Engineer: An exposed proline sits on a strand beside a helix in our target, an acylphosphatase from Methanomicrobiales. These are the sequences.

Target: MERITAIARGRVQGVGYRHFVETCARATGVHGYVKNLPDGSVEMVAESSPASLSDFIRYAHARDNPGIHVEQIDVSPGPATGEYRGFRVEW

Starting nanobody: QVQLVESGGGLVQAGGSLRLSCAASGFSSGAYGMAWYRQAPGKEREWVAAISSSGGSTKYADSVKGRFTISRDNAKNTVYLQMNSLKPEDTAVYYCYVRGDDFYWGQGTQVTVSA

Folding the sequences together gives this model.
Amino acid sequence: MERITAIARGRVQGVGYRHFVETCARATGVHGYVKNLPDGSVEMVAESSPASLSDFIRYAHARDNPGIHVEQIDVSPGPATGEYRGFRVEW
Amino acid sequence: QVQLVESGGGLVQAGGSLRLSCAASGFSSGAYGMAWYRQAPGKEREWVAAISSSGGSTKYADSVKGRFTISRDNAKNTVYLQMNSLKPEDTAVYYCYVRGDDFYWGQGTQVTVSA
Repeated sequence: MERITAIARGRVQGVGYRHFVETCARATGVHGYVKNLPDGSVEMVAESSPASLSDFIRYAHARDNPGIHVEQIDVSPGPATGEYRGFRVEW
Repeated sequence: QVQLVESGGGLVQAGGSLRLSCAASGFSSGAYGMAWYRQAPGKEREWVAAISSSGGSTKYADSVKGRFTISRDNAKNTVYLQMNSLKPEDTAVYYCYVRGDDFYWGQGTQVTVSA
């Protein structure tokens, strides 16, 4: 079980990215949340196996979504807490 | 192929200091967040410290806060763990861990702290 905190930067707010990330989480079975930050970036916290998190991060780049442009995802690995039961969009 | 090489381990007396390095090679793309883990004999591997891929965020396990400092030199693709005020309970094999799109473990370096 691994936890990551990831900050996505680019054209990621106001373009459906949080919903897209929720879809990525459902497809990969990761738990956590996604929310917009005041600086225009998007924060993701995800817990799962290392392999599932790799799939999640790869999908979260949104490379096949022309309305979304992820320039960078800044990732920090950490210990899983087990506190999340699903994946939610936060406000 | 990505390779992680830890160095800087060794034998040190309690109260001493060591600086671990983790040099990454074979990266073809992407920035990586990095962490140090440790495993003492007969115990599970535990997370010690992490630094984000940009270097802008650091976190520490409570057992090492105030004594250990993680840092990175992106020009050298190297992460450091400065370990001060070492205690016998810090004795373990220390592993470097990289997390980006993929993940990789180093081979480990032994740290032994004698009383």

How does the nanobody meet that proline?

Analyst: It is target P77, surrounded by binder A35, A50, Y97 and R99, numbering sequentially along each chain rather than by an antibody scheme. Binder CDR2 meets D74 on the same strand, while CDR3 reaches target E2 and the helix running from P50 to H61. All structures and binding effects here are computed, and none has been tested experimentally.

Engineer: What does S54H/Y97D do to the binder?

Analyst: It ranks far worse, and the model cannot place it reliably. Binder S54 in CDR2 only grazed target D74, but Y97 in CDR3 hydrogen-bonded to E2 and lay against P77. Aspartate would remove that ring and bring a negative charge near E2, a plausible cause, though the histidine may contribute.

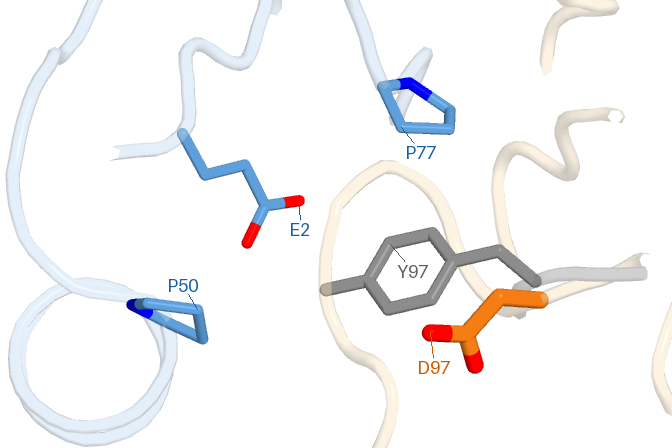
Y97D, laid onto the earlier pose, near target E2, P50 and P77, with the old side chain gray, the new one orange and target residues blue. In every panel, a dashed line is a polar contact in that particular model; the text goes by what most predictions agree on, which may be fewer bonds.

Engineer: What about I51T/F103L?

Analyst: Predicted binding is reduced. Position 51 in CDR2 skims target S76 either way, and L103 in CDR3 touches P50 as the phenylalanine did. Binder Y97 loses its packing against E2. A smaller residue may cover P50 less well, but the two effects cannot be separated.

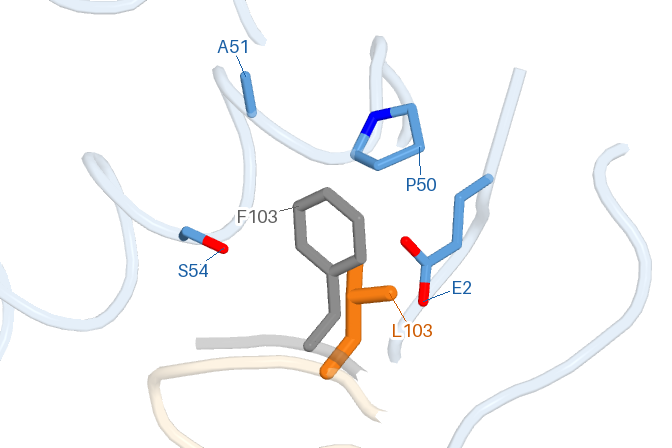
F103L beside target E2, P50, A51 and S54.

Engineer: And Y97F/R99L, both in CDR3?

Analyst: That design is far inferior by the score, with no dependable placement. Binder R99 made a salt bridge with target E2, hydrogen-bonded to S54 and the P50 backbone, and lay along I4, V75 and P77. Leucine cannot make those polar bonds, and phenylalanine lacks the hydroxyl Y97 offered E2. Removing both partners of E2 together may be the cost.

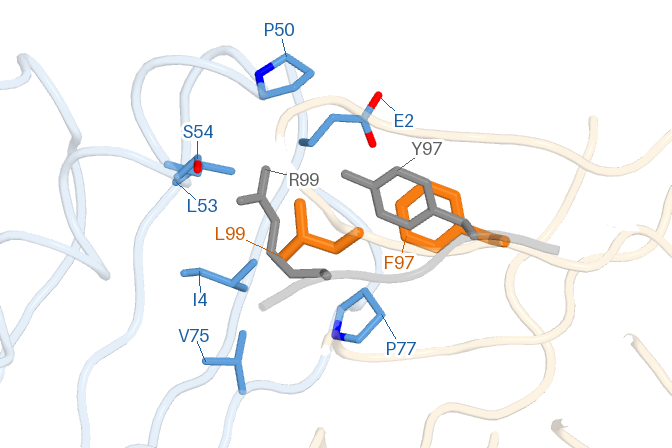
Y97F/R99L among target E2, I4, P50, S54, V75 and P77.

Engineer: How does S53R in CDR2 fare?

Analyst: It is predicted to destabilize the complex. The serine hydrogen-bonded to target D74 through both backbone and side chain. Arginine might seem a natural partner for aspartate, yet it reaches to Q72 and gives up both bonds. I infer that a short residue fits this spot better.

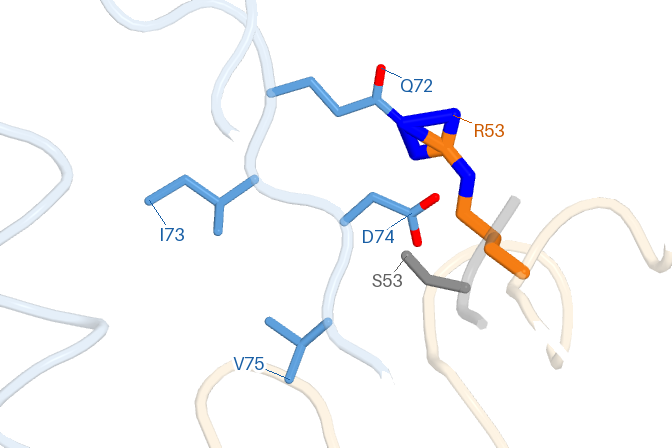
S53R near target Q72, I73, D74 and V75.

Engineer: What happens with S53T/F103Y?

Analyst: This design ranks better and becomes the parent sequence. T53 keeps the backbone bond to target D74, rests against that residue and adds hydrogen bonds to the V75 backbone, one from its own main chain. Threonine favors extended backbones, which may help CDR2 pair with the strand. Y103 still covers P50, and neither mutation can take sole credit.

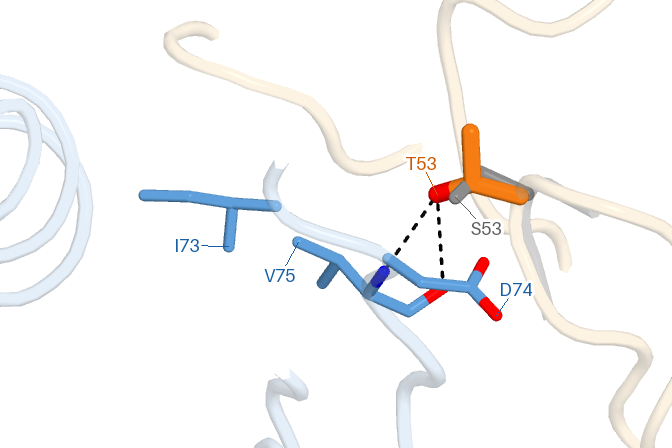
S53T alongside target I73, D74 and V75.

Engineer: What does G56S do, further along CDR2?

Analyst: Predicted binding is essentially unchanged. The glycine had no steady contact with the target, and the serine merely brushes D74, apparently too lightly to matter. The parent sequence keeps glycine.

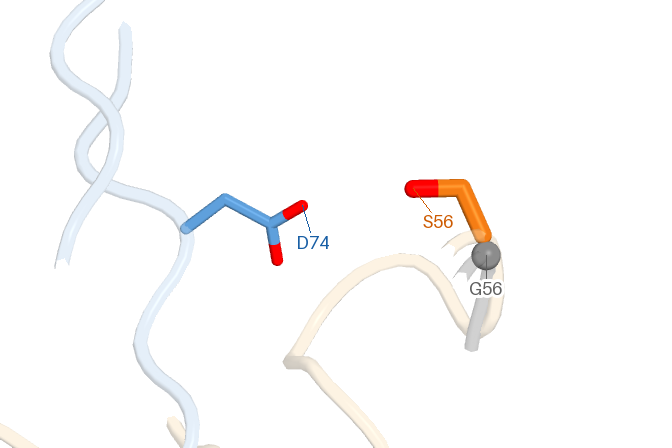
G56S near target D74.

Engineer: And the combination G56S/R99I?

Analyst: It is expected to enhance affinity, and both mutations carry forward. I99 gives up the arginine's salt bridge and hydrogen bonds and nestles among target I4, L53, S54, I57 and P77, a largely hydrophobic patch between helix and sheet. Binder Y37 replaces Y97 at E2, S52 meets S76, and D101 trades its backbone bond to target S54 for a salt bridge with R63.

Since G56S alone made little difference, isoleucine is the likelier driver. However, S56 now hydrogen-bonds to D74, so the two may cooperate.

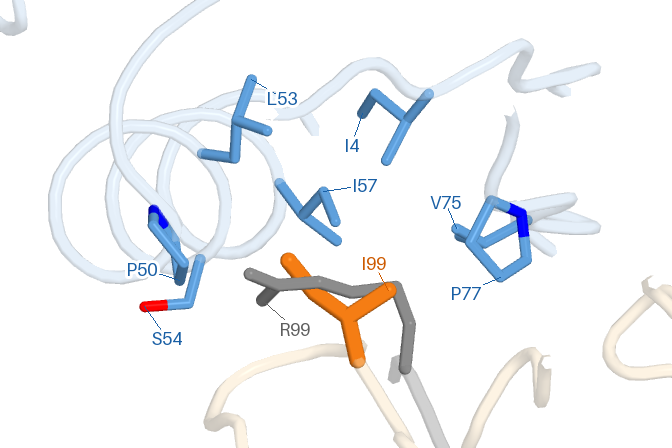
R99I among target I4, L53, S54, I57 and P77.

Engineer: Where does T53S/I99F land?

Analyst: Far below the parent sequence in the ranking. S53 keeps the hydrogen bonds to the target strand but no longer nestles against D74. F99 stays in the hydrophobic patch, touching V75 instead of P77. Binder Y97 regains E2, while Y37 loses it, S52 leaves S76 and D101 stops leaning on R58. The bulky ring may shift the whole fit, although the serine could share responsibility.

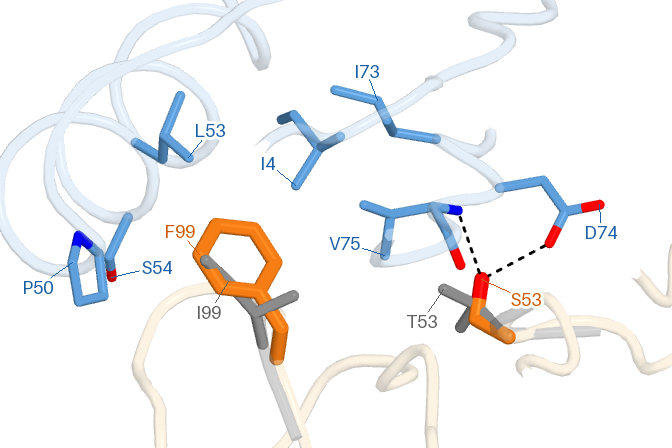
T53S/I99F with target I4, L53, S54, D74 and V75.

Engineer: What about G33Y/S56R?

Analyst: Predicted binding is sharply reduced, and the model finds no trustworthy arrangement. G33 in CDR1 lay just within reach of target V75 and P77, where a tyrosine may not fit. Arginine also replaces the serine that bonded to D74. Either could be responsible.

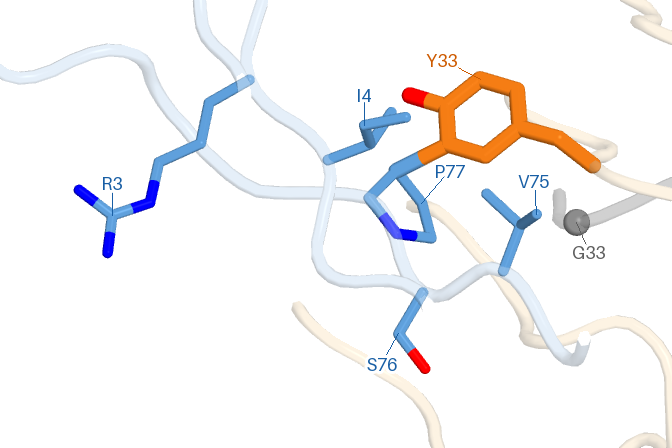
G33Y near target I4, V75, S76 and P77.

Engineer: And G33P/T53I?

Analyst: This pair ranks much worse, with its position on the target left uncertain. Proline restricts the backbone where glycine allowed freedom, and isoleucine removes the hydroxyl that threonine presented to the target strand near V75. Both are plausible costs, but without a reliable structure they remain inferences.

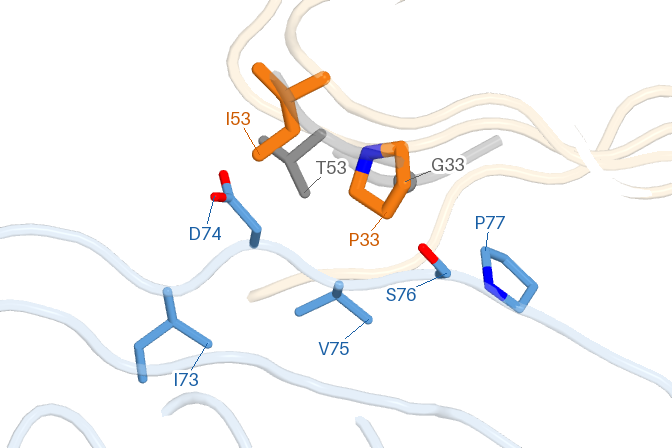
G33P/T53I along target D74, V75, S76 and P77.

Engineer: What does M34A in CDR1 do?

Analyst: It is predicted to stabilize the complex, so it joins the parent sequence. Both methionine and alanine make only glancing contact with target P77, which does not explain the gain. Elsewhere, framework R45 forms a salt bridge with target E2. Position 34 usually points into a nanobody's core, so the effect may be an indirect change in how the binder sits.

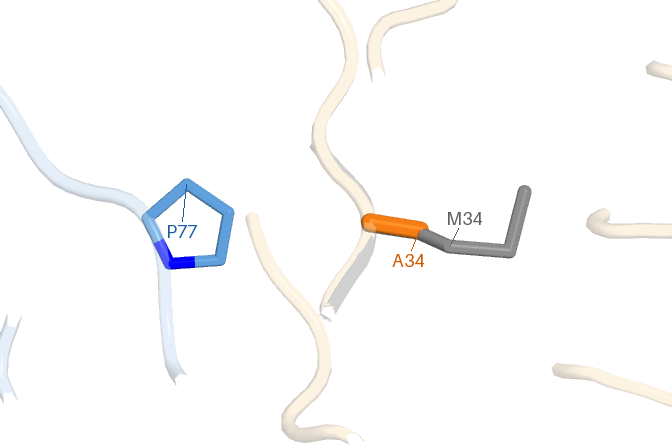
M34A near target P77.

Engineer: And next door, A35I?

Analyst: That mutation is expected to reduce affinity. Isoleucine keeps the alanine's contact with target P77 and adds G78, but its neighbors pay. Binder W47 loses its hydrogen bond to the P77 backbone and its contact with G78, and A50 comes away from P77. The larger side chain seems to prop open a snug fit around the proline.

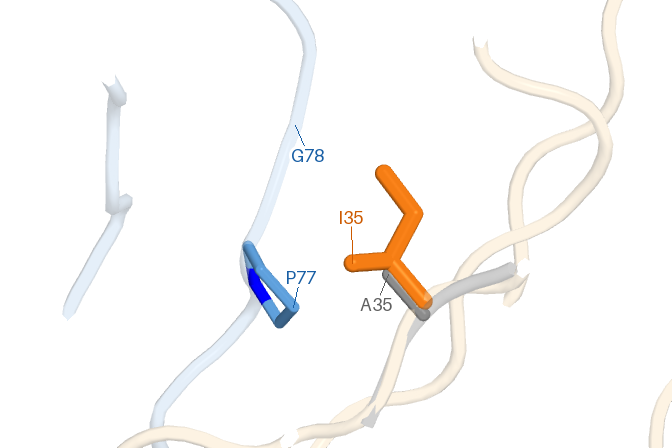
A35I against target P77 and G78.

Engineer: How does I99L/Y103H compare?

Analyst: It is inferior by the score. Leucine retains target I4, L53, S54 and I57 but misses P77, while histidine touches P50 and A51 as tyrosine did. Binder Y97 shifts from P50 to E2, and the R45 salt bridge disappears. Leucine branches farther from the backbone than isoleucine and may fit less well, though the more polar histidine could also matter.

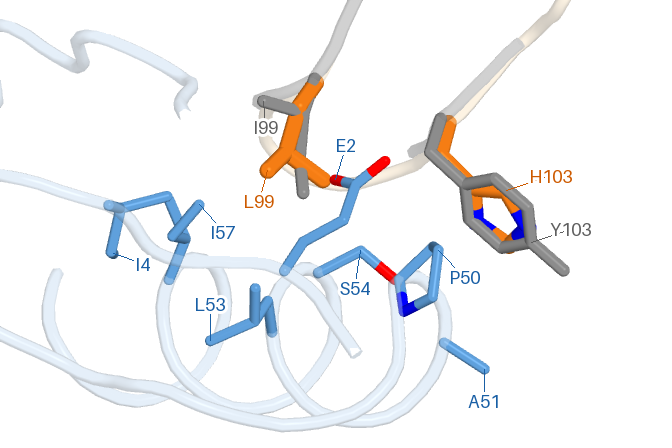
I99L/Y103H with target I4, P50, A51, L53, S54 and I57.

Engineer: What about D102N in CDR3?

Analyst: It ranks about level and is not adopted. D102 formed a salt bridge with target R58 in the starting design, but in the parent sequence it only skims R58 and S54. Asparagine keeps the faint S54 contact, so the charge appears dispensable here.

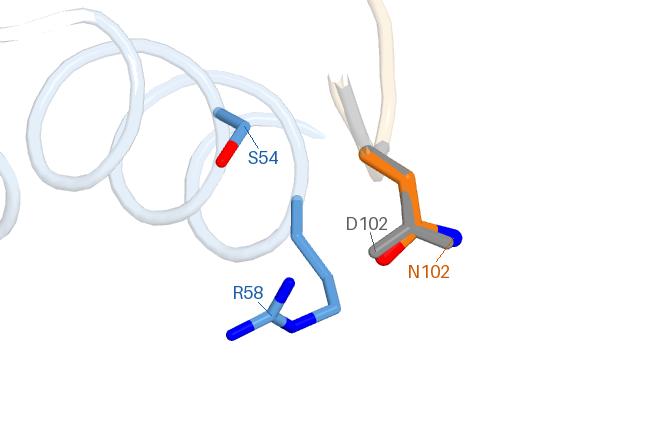
D102N near target S54 and R58.

Engineer: What happens with A35N/G100N?

Analyst: The pair is predicted to destabilize the complex severely. N35 still touches target P77, and N100 in CDR3 adds a light V75 contact to the glycine's slight ones with S54 and I57. Binder Y97 gains contact with E2, but R45 loses its salt bridge, and W47 loses the P77 backbone bond and G78. That echoes A35I and suggests crowding at 35, possibly compounded by replacing the glycine.

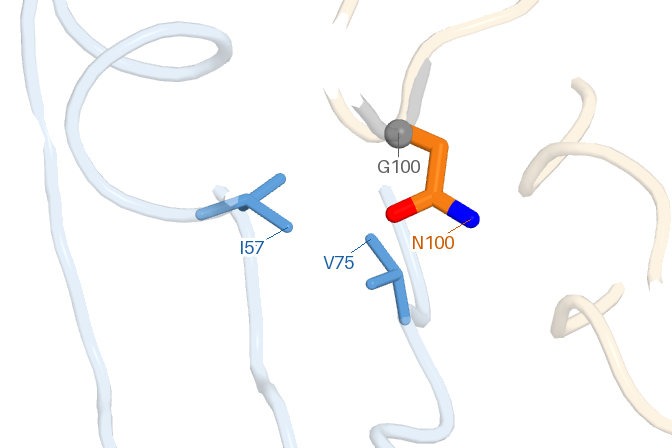
G100N near target I57 and V75.

Engineer: And G33S/G100T?

Analyst: Predicted binding is greatly reduced. S33 presses more closely on target V75 and P77 than glycine did, while T100 remains at the fringe of S54 and I57. Meanwhile binder I99 loses I4, Y97 loses P50, and R45 loses E2. One or both glycines may be needed for the loops to settle close to the target.

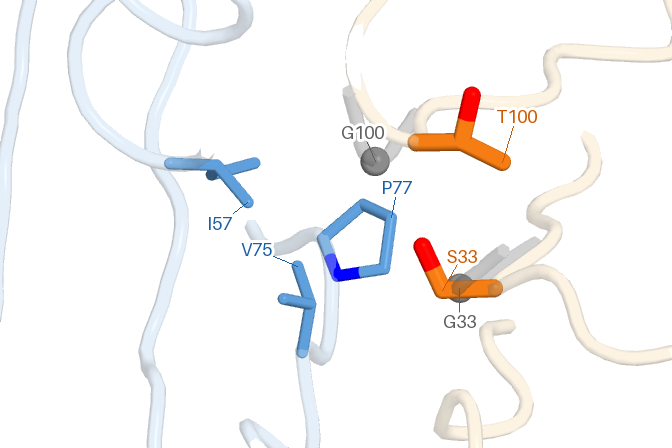
G33S/G100T near target I57, V75 and P77.

Engineer: What does I99V do?

Analyst: Predicted binding is about the same, so isoleucine stays. Valine keeps target P77 but drops I4, L53, S54 and I57, and the contacts do not explain why that costs so little. Both residues branch at the beta carbon and reach P77, which may matter more than filling the patch.

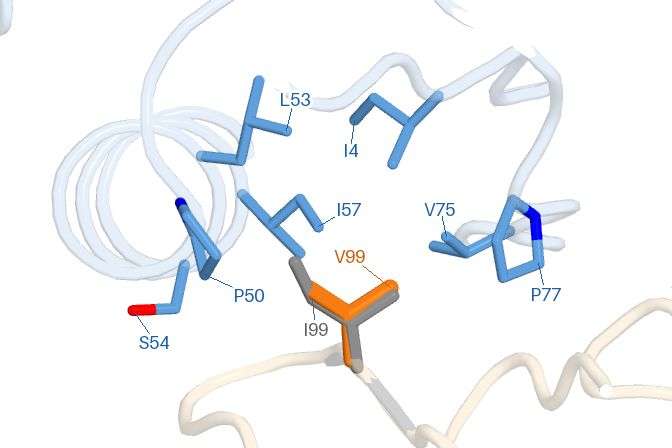
I99V among target I4, L53, S54, I57 and P77.

Engineer: Which design comes out best overall?

Analyst: The one carrying M34A/S53T/G56S/R99I/F103Y. It ranks far better than the start, and its interface is predicted with confidence.

Final nanobody: QVQLVESGGGLVQAGGSLRLSCAASGFSSGAYGAAWYRQAPGKEREWVAAISTSGSSTKYADSVKGRFTISRDNAKNTVYLQMNSLKPEDTAVYYCYVIGDDYYWGQGTQVTVSA

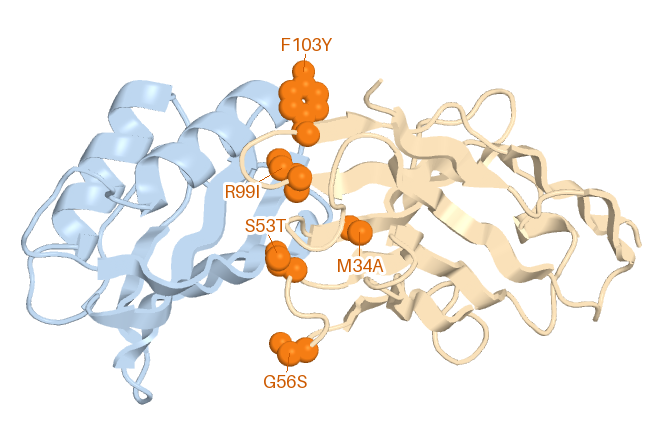
The whole final complex, with the target pale blue, the binder pale orange and side chains that differ from the start as orange spheres.

Engineer: So what does this target want from a binder?

Analyst: The predictions favor a close fit around target P77, with small binder A35 and A50 beside W47 and Y97. At the neighboring hydrophobic patch, they favor isoleucine or valine at binder 99. Along target D74 and V75, they favor short hydroxyl-bearing residues in CDR2, with T53 pairing with the strand. Around the edge, binder Y103 covers P50 and A51, Y37 and R45 engage E2, and D101 meets R58 and R63. Alanine is preferred to methionine at binder 34, while the charge at 102 seems optional.

They argue against arginine at binder 53 and added bulk at 35. Replacing G33, G100 or Y97, or putting leucine or phenylalanine at 99, also looks risky, although those mutations appear only in pairs.